# Shaping a nanobody against a Paenibacillus DUF3048 protein

The starting design is a nanobody that rests its CDR loops and part of its framework against the target, a DUF3048 C-terminal domain-containing protein from an unclassified Paenibacillus.

Target: MKFQLEKYRVSYVYDAESKLYKRYINGDPHKDLDTGEQLTCSNVVILGTEHKVLDDVGRLSVNLEMGGEAILLQQGKVIRGSWIRRADDVIRIIKDNVEVPFYPGKTYFNIVPNKPDFESHIKLE

Starting design: QVQLVETGGGLVQPGGSLRLSCTASGFISSINRMTWYRQAPGKQRELVAVIFSTVDYTNYTDSVRGRFTISRDNTKNMVYLQMNSLKPEDTAVYYCNVRNSDSWGQGTQVTVSS

Co-folded model of the target and the binder:
Amino acid sequence: MKFQLEKYRVSYVYDAESKLYKRYINGDPHKDLDTGEQLTCSNVVILGTEHKVLDDVGRLSVNLEMGGEAILLQQGKVIRGSWIRRADDVIRIIKDNVEVPFYPGKTYFNIVPNKPDFESHIKLE
Amino acid sequence: QVQLVETGGGLVQPGGSLRLSCTASGFISSINRMTWYRQAPGKQRELVAVIFSTVDYTNYTDSVRGRFTISRDNTKNMVYLQMNSLKPEDTAVYYCNVRNSDSWGQGTQVTVSS
């Protein structure tokens, strides 16, 4: 899958009562087209990736195979670690040599470039 | 905080081998992810190989899988890239890098030519 990244377009707000993250696009609630309800999730994953510009119109190729930095948001916590992907496996989040499991429910993956550094693409408030 | 110096490049014939070394100032055992990149003239820098210190995980870009091996020696503060069965398309400047770093060493030139 190919896409263009724009800084700070997607945001998530944690709701402690529901223990869910509510998804926003450009500051507006991101709603399910069928139900009209705002999209929520239990886990938010941010993956640092290598990007390669493919052509003159700015299409990007991203490396989702070779690992990188990651942030995992769960239960109001911020977990800073790494992501890996073994052959024929899913992306897994690692903190201090231990896989961090996702909580039950939906997980949204967000991809940011590694350059100039991973954290420069992320604003935590 | 970690400074990286790449060595071991050179001119070799197709099918030859080279071993690249990356010498680190500081403890690379505290750095979770080390990578080798390469950049051919007129092309973007590309990932070649990755090694993690905190999990037993290495990976490679498809074009070098089975020919290149990344390894590390924390006691010597070294990361290595063993390159076998070299091809002309492997010609590039090779760099090692750490996570969170926009700092690059000088790199080491690998030229594969008949």
């Amino acid at each position: 899958m190919k896409f263009q990244l724009e800084k700070y377009r997607v945001s998530y707000v944690y709701d402690a009562e529901s223990k869910l993250y509510k998804r926003y696009i450009n500051g507006d609630p991101h709603k399910d087209l069928d139900t009209g309800e705002q999209l929520t999730c239990s886990n938010v994953v941010i993956l640092g990736t290598e990007h390669k510009v493919l052509d003159d119109v700015g299409r990007l190729s991203v490396n989702l195979e070779m690992g990188g930095e990651a942030i995992l948001l769960q239960q109001g916590k911020v977990i800073r670690g790494s992501w890996i992907r073994r052959a024929d496996d899913v992306i897994r989040i690692i903190k201090d040599n231990v896989e961090v499991p996702f909580y039950p429910g939906k997980t949204y993956f967000n991809i940011v470039p590694n350059k100039p550094d991973f954290e420069s693409h992320i604003k935590l408030e | 905080q970690v400074q990286l110096v790449e060595t071991g490049g050179g001119l070799v014939q197709p099918g030859g081998s080279l071993r690249l070394s990356c010498t680190a100032s500081g403890f690379i055992s505290s750095i979770n992810r080390m990578t080798w990149y390469r950049q051919a003239p007129g092309k973007q820098r590309e990932l070649v190989a990755v090694i993690f210190s905190t999990v037993d995980y290495t990976n490679y870009t498809d074009s070098v899988r089975g020919r290149f091996t990344i390894s590390r020696d924390n006691t010597k503060n070294m990361v290595y890239l063993q390159m076998n069965s070299l091809k002309p398309e492997d010609t590039a400047v090779y760099y090692c890098n750490v996570r969170n770093s926009d700092s690059w060493g000088q790199g080491t030139q690998v030229t594969v030519s008949s």

Numbering runs sequentially along each chain, without an antibody scheme. CDR2 covers the target's Glu65 to Gly67 and Ile84 to Arg86, with CDR1 alongside. Arg99 in CDR3 pairs with target Glu69, while the framework meets target Glu50, Lys52 and Val53.

All structures and outcomes here are computed predictions; binding has not been measured. Each design is built on and compared with the best so far, called the reference.

## N100R

Q: Asn100 in CDR3 only grazes target Glu69. What does arginine do here?

A: It is predicted to be neutral, so the reference stands. Arg100 finds no lasting partner.

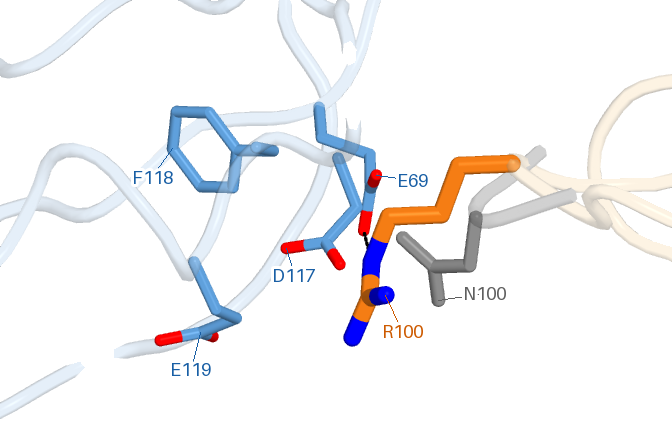
N100R near target Glu69 and Asp117, with the old side chain gray, the new one orange and target residues blue. The close-ups each come from a single predicted structure, whose polar contacts are dashed; the text goes by what most predictions agree on, which may be fewer bonds.

## N100R/S101T

Q: Neighbouring Ser101 has no stable contact. What if it becomes threonine alongside the same arginine?

A: The pair is predicted to be beneficial and becomes the reference. Arg100 forms a salt bridge with target Asp117, and Thr101 hydrogen-bonds to the target backbone at Asn114 and Pro116. Since arginine alone makes no difference, threonine seems to help, at least in its company.

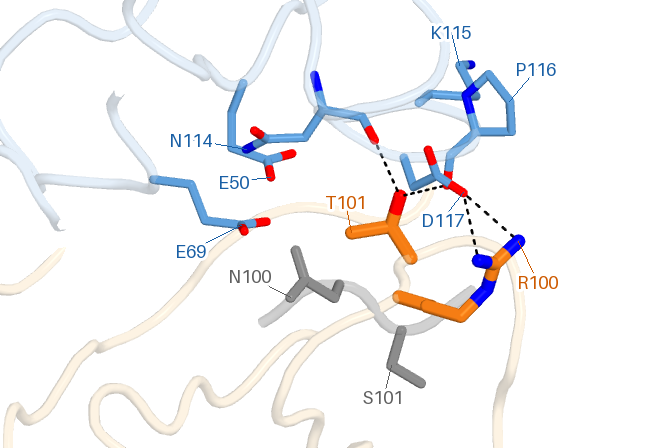
N100R/S101T near target Asn114, Pro116 and Asp117.

## Y57L

Q: Tyr57 in CDR2 lies against target Ile84, Arg85 and Arg86, hydrogen-bonding to the backbone of Glu65 and Arg85. Can leucine stand in?

A: The replacement is predicted to be severely damaging, and the binder cannot be placed reliably. Losing both ring and hydroxyl probably removes an anchor.

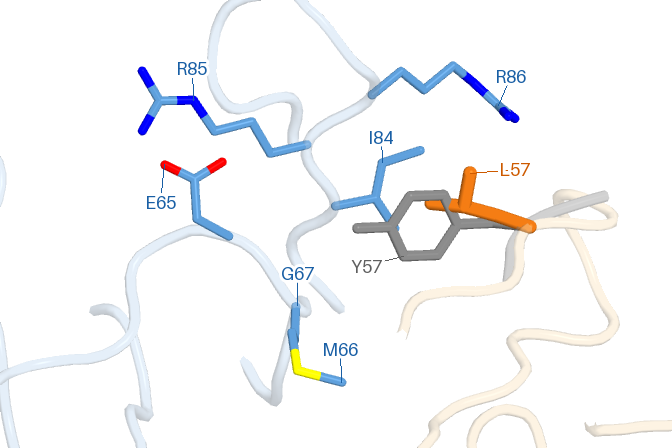
Y57L laid onto the reference pose, near target Glu65 and Arg85.

## R33F

Q: Arg33 in CDR1 hydrogen-bonds to the backbone of target Gly67 and touches Gly68. How does phenylalanine fare?

A: It is predicted to be advantageous and is carried forward. Phe33 rests on Gly67, although binder Asn32 loses its hydrogen bond to target Ser82. Glycines leave the backbone exposed, which plausibly suits a flat ring.

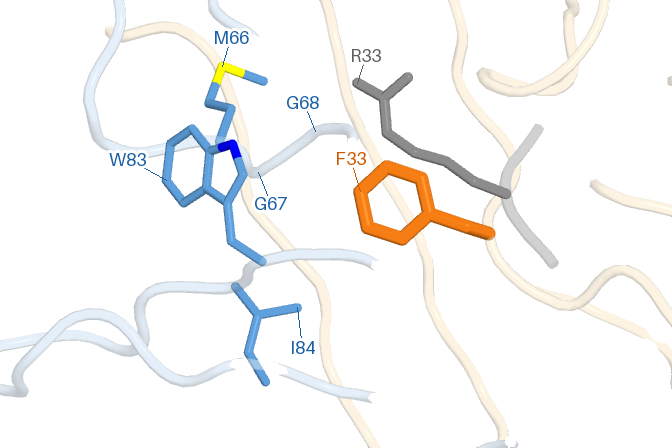
R33F beside target Gly67 and Gly68.

## N32S/S53L

Q: Asn32 in CDR1 now hydrogen-bonds to target Asn97, while Ser53 in CDR2 has no regular partner. What follows from serine and leucine, respectively?

A: This design is predicted to be strongly beneficial and takes over as the reference. Ser32 merely brushes target Ser82 and Leu53 holds no contact, so neither explains the gain directly. The binder shifts, however, bringing Phe33 onto target Gly68 and Glu69, and Phe52 onto target Ile84. The pair may act by reseating these rings.

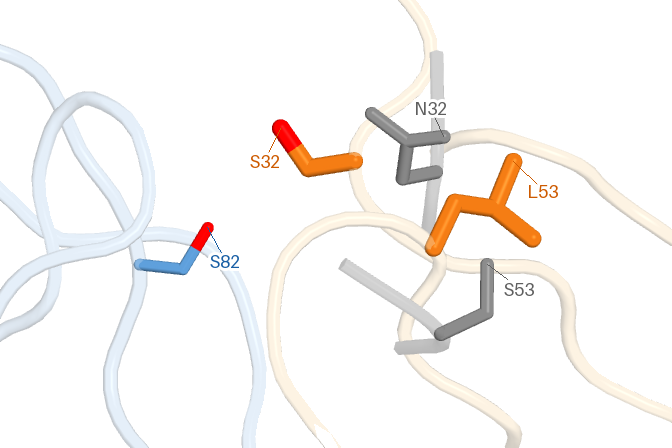
N32S/S53L near target Ser82, with the old binder laid onto the new pose.

## T54I/N59W

Q: In CDR2, Thr54 touches target Asn97, while Asn59 touches target Met66 and hydrogen-bonds to the Glu65 backbone. What do isoleucine and tryptophan bring?

A: Together they are predicted to be highly deleterious. Ile54 still meets Asn97, and Trp59 lies on Glu65 and Met66 without the hydrogen bond. Framework contacts also fall away, suggesting that the added bulk disturbs the wider fit.

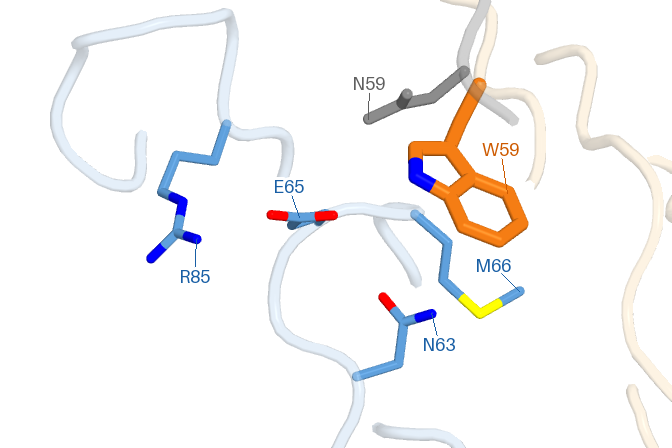
N59W beside target Glu65 and Met66.

## F52L

Q: Phe52 in CDR2 sits against target Ser82 and Ile84. Does leucine serve as well?

A: Leucine is predicted to be very damaging. It scarcely reaches either residue, so this patch probably needs the ring's breadth as well as its hydrophobicity.

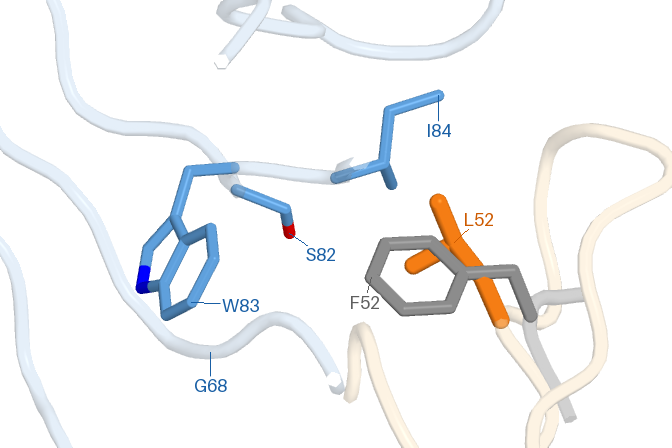
F52L beside target Ser82 and Ile84.

## V50S/Y57R

Q: In CDR2, Val50 touches target Met66 and Tyr57 spans target Ile84 to Arg86. What about serine and arginine?

A: The combination is predicted to be severely deleterious, with no dependable pose. Serine offers methionine less nonpolar surface, and arginine may be repelled by the target's Arg85 and Arg86.

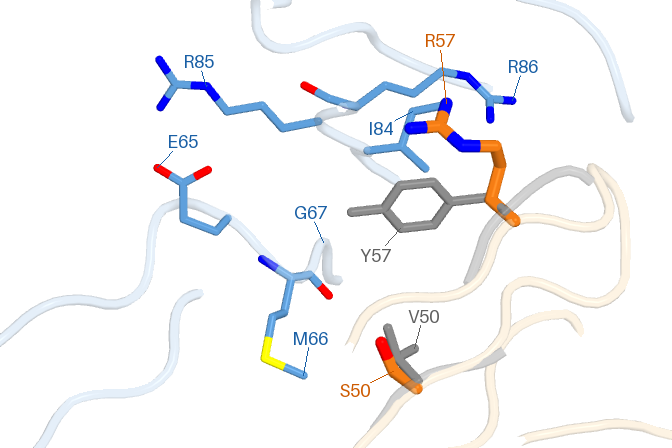
V50S/Y57R laid onto the reference pose, near target Met66, Arg85 and Arg86.

## T54Q/N59W

Q: Suppose tryptophan again replaces binder Asn59 at target Glu65 and Met66, while binder Thr54, beside target Asn97, becomes glutamine. What then?

A: This is predicted to be damaging. Gln54 keeps the Asn97 contact and Trp59 covers Glu65 and Met66, but the backbone hydrogen bond is again missing, a likely contributor.

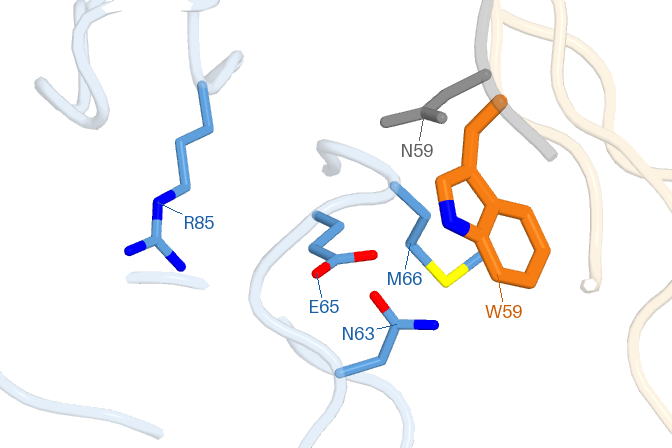
N59W among target Asn63, Glu65 and Met66.

## N59L/T101K

Q: Binder Asn59 bonds to target Glu65, and Thr101 in CDR3 now leans on target Asp117. How do leucine and lysine compare?

A: They are predicted to be strongly deleterious, leaving the pose uncertain. Leucine's side chain cannot hydrogen-bond, though the long lysine could also be responsible.

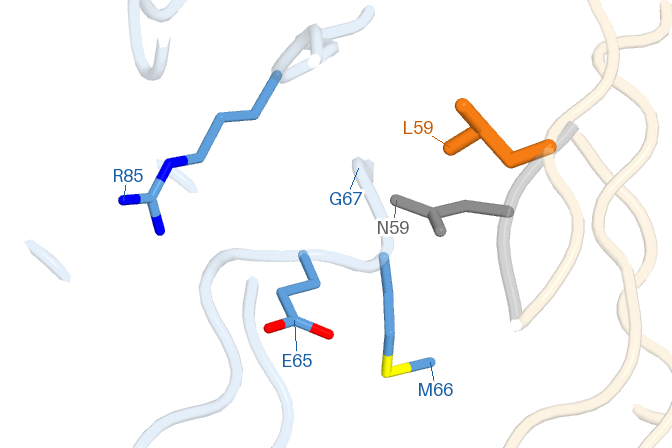
N59L near target Glu65 and Met66.

## R99G

Q: Arg99 in CDR3 lies along target Glu69 in a salt bridge. What happens with glycine?

A: The effect is predicted to be heavily damaging. Gly99 hardly reaches Glu69, and binder Arg100 loses the hydrogen bonds it makes in the reference to the backbone of target Met66 and Gly67. The missing charge pair and a looser loop probably both matter.

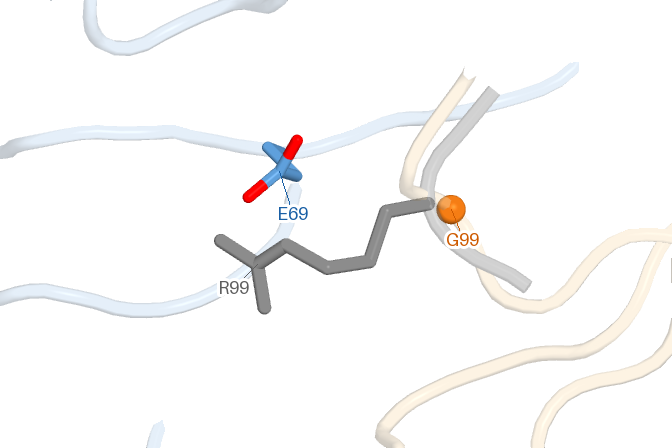
R99G opposite target Glu69.

## F33D/F52V

Q: Binder Phe33 covers target Gly68 and Glu69, and Phe52 covers target Ser82 and Ile84. Can aspartate and valine take their places?

A: The design is predicted to be severely damaging, and no convincing pose emerges. Aspartate may repel Glu69, while valine is probably too short to fill the ring's space.

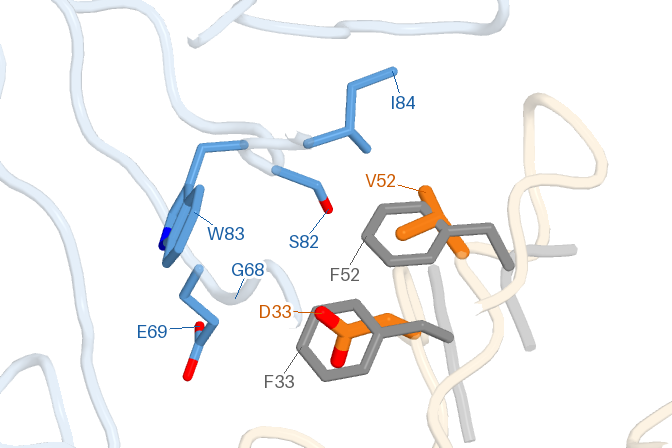
F33D/F52V near target Glu69, Ser82 and Ile84.

## T101S

Q: Binder Thr101 touches target Asp117. Does returning to serine matter?

A: Serine is predicted to be tolerated, and the reference keeps threonine. The Asp117 contact survives, so the methyl group appears dispensable in this pose.

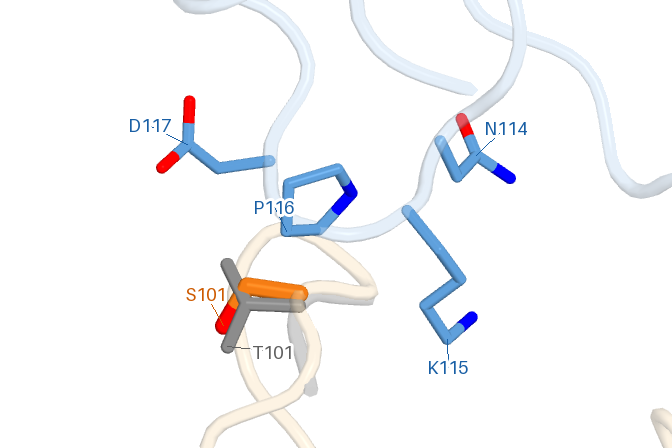
T101S beside target Asp117.

## R99Y/D102K

Q: In CDR3, Arg99 pairs with target Glu69, while Asp102 touches target Lys115 and Pro116, bonding backbone to backbone with the latter. What do tyrosine and lysine change?

A: The pair is predicted to be highly deleterious. Tyr99 touches Glu69 and bonds to the backbone of target Gly81, and Lys102 forms a salt bridge with target Asp117. These contacts apparently cannot repay the lost Glu69 charge pair and backbone bonds.

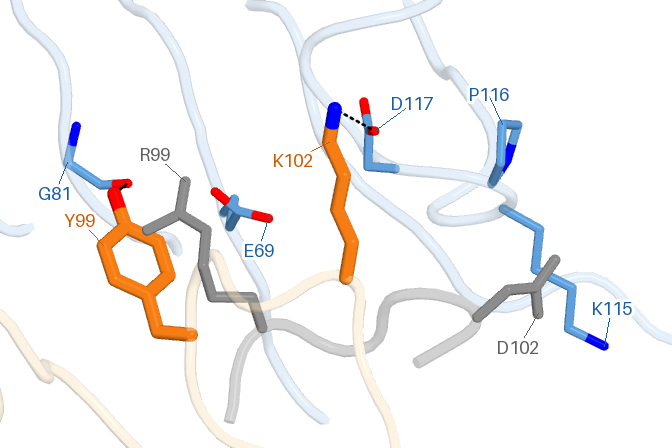
R99Y/D102K near target Glu69, Gly81 and Asp117.

## T54I

Q: Binder Thr54 rests on target Asn97. What does isoleucine do by itself?

A: It is predicted to be deleterious. Ile54 still touches Asn97, so the contacts leave this unexplained. The larger loss with T54I/N59W suggests that tryptophan adds its own cost.

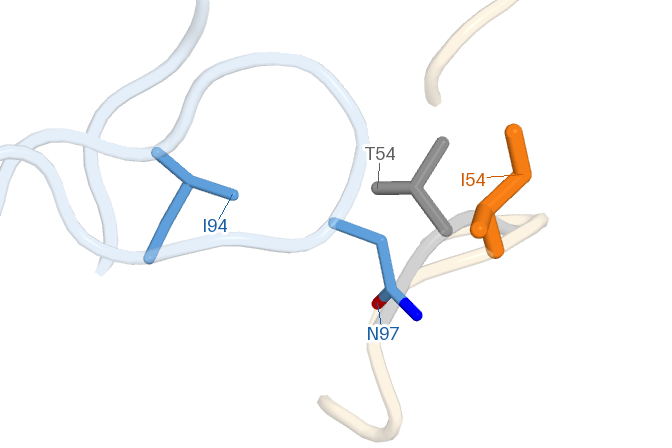
T54I near target Ile94 and Asn97.

## R100L/D102M

Q: Binder Arg100 hydrogen-bonds to target Met66, Gly67 and Lys115 and touches Asn114; binder Asp102 bonds to target Pro116. How do leucine and methionine fare?

A: These replacements are predicted to be damaging. Leu100 keeps only Asn114, and Met102 moves to target Asp117. Hydrophobic side chains may be poorly suited to this polar edge.

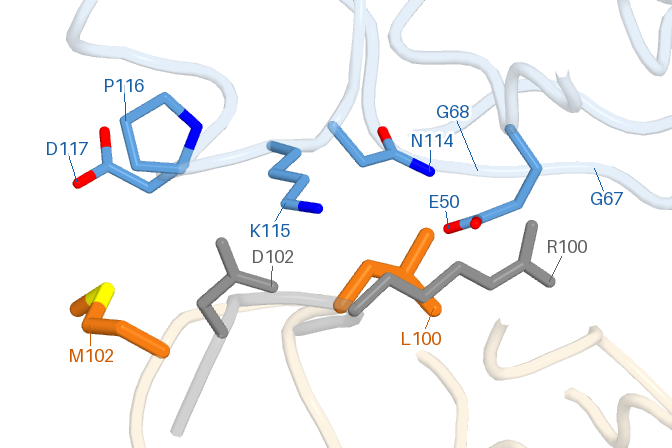
R100L/D102M near target Asn114 to Asp117.

## F33M

Q: Binder Phe33 lies over target Gly68 and Glu69. Is methionine a match for it?

A: Methionine is predicted to be strongly deleterious. It retains only Gly68, and binder Thr101 leaves target Asp117. A flexible chain probably cannot reproduce the ring's flat face.

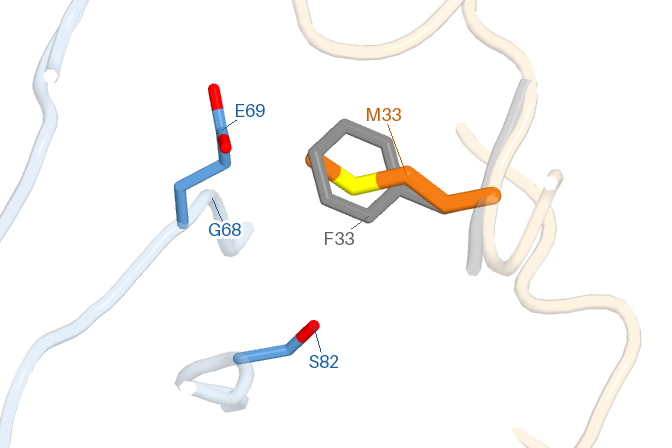
F33M beside target Gly68 and Glu69.

## R100N/T101S

Q: Binder Arg100 bonds to the target backbone at Met66 and Gly67, and Thr101 touches target Asp117. What if both revert to their starting residues?

A: The reversion is predicted to be neutral, leaving the reference in place. Asn100 touches only target Asn114, and Ser101 has no lasting contact. The pair's earlier advantage may have faded once the binder shifted.

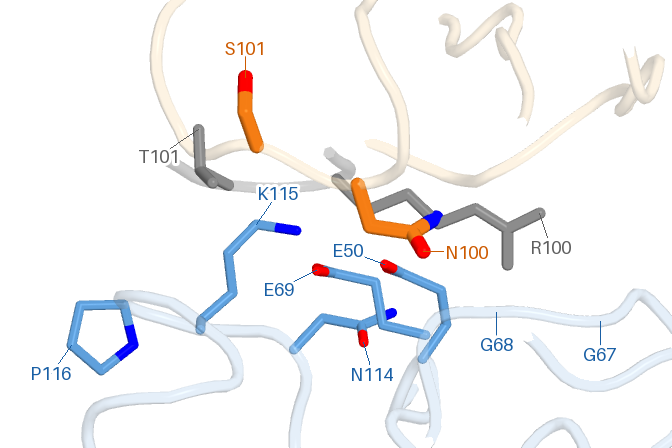
R100N/T101S near target Gly67, Asn114 and Pro116.

## What this target asks of a binder

The best design carries N32S/R33F/S53L/N100R/S101T. Together these replacements are predicted to be strongly advantageous over the start, with a confidently modelled interface.

Final design: QVQLVETGGGLVQPGGSLRLSCTASGFISSISFMTWYRQAPGKQRELVAVIFLTVDYTNYTDSVRGRFTISRDNTKNMVYLQMNSLKPEDTAVYYCNVRRTDSWGQGTQVTVSS

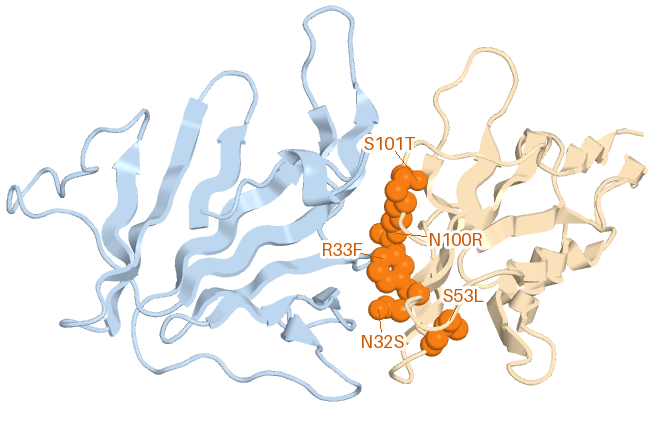
The final complex, with the target pale blue, the binder pale orange and side chains that differ from the start as orange spheres.

The predictions favor three aromatic residues on the binder: Phe33 over target Gly68 and Glu69, Phe52 against target Ser82 and Ile84, and Tyr57 along target Ile84 to Arg86. Around them, they favor Arg99 for its charge pair with target Glu69, Asn59 for its bond to the target backbone, and the small, polar Thr54. Ser32 and Leu53 are favored as a pair, apparently through the pose, while Val50 and Asp102 are sensible to keep, though neither is tested alone.

Binder positions 100 and 101 allow some freedom, accepting their original polar residues in the final setting. The predictions argue against replacing the rings with nonaromatic side chains, removing the positive charge at 99, adding bulk at 54 and 59, or making 100 and 102 hydrophobic together.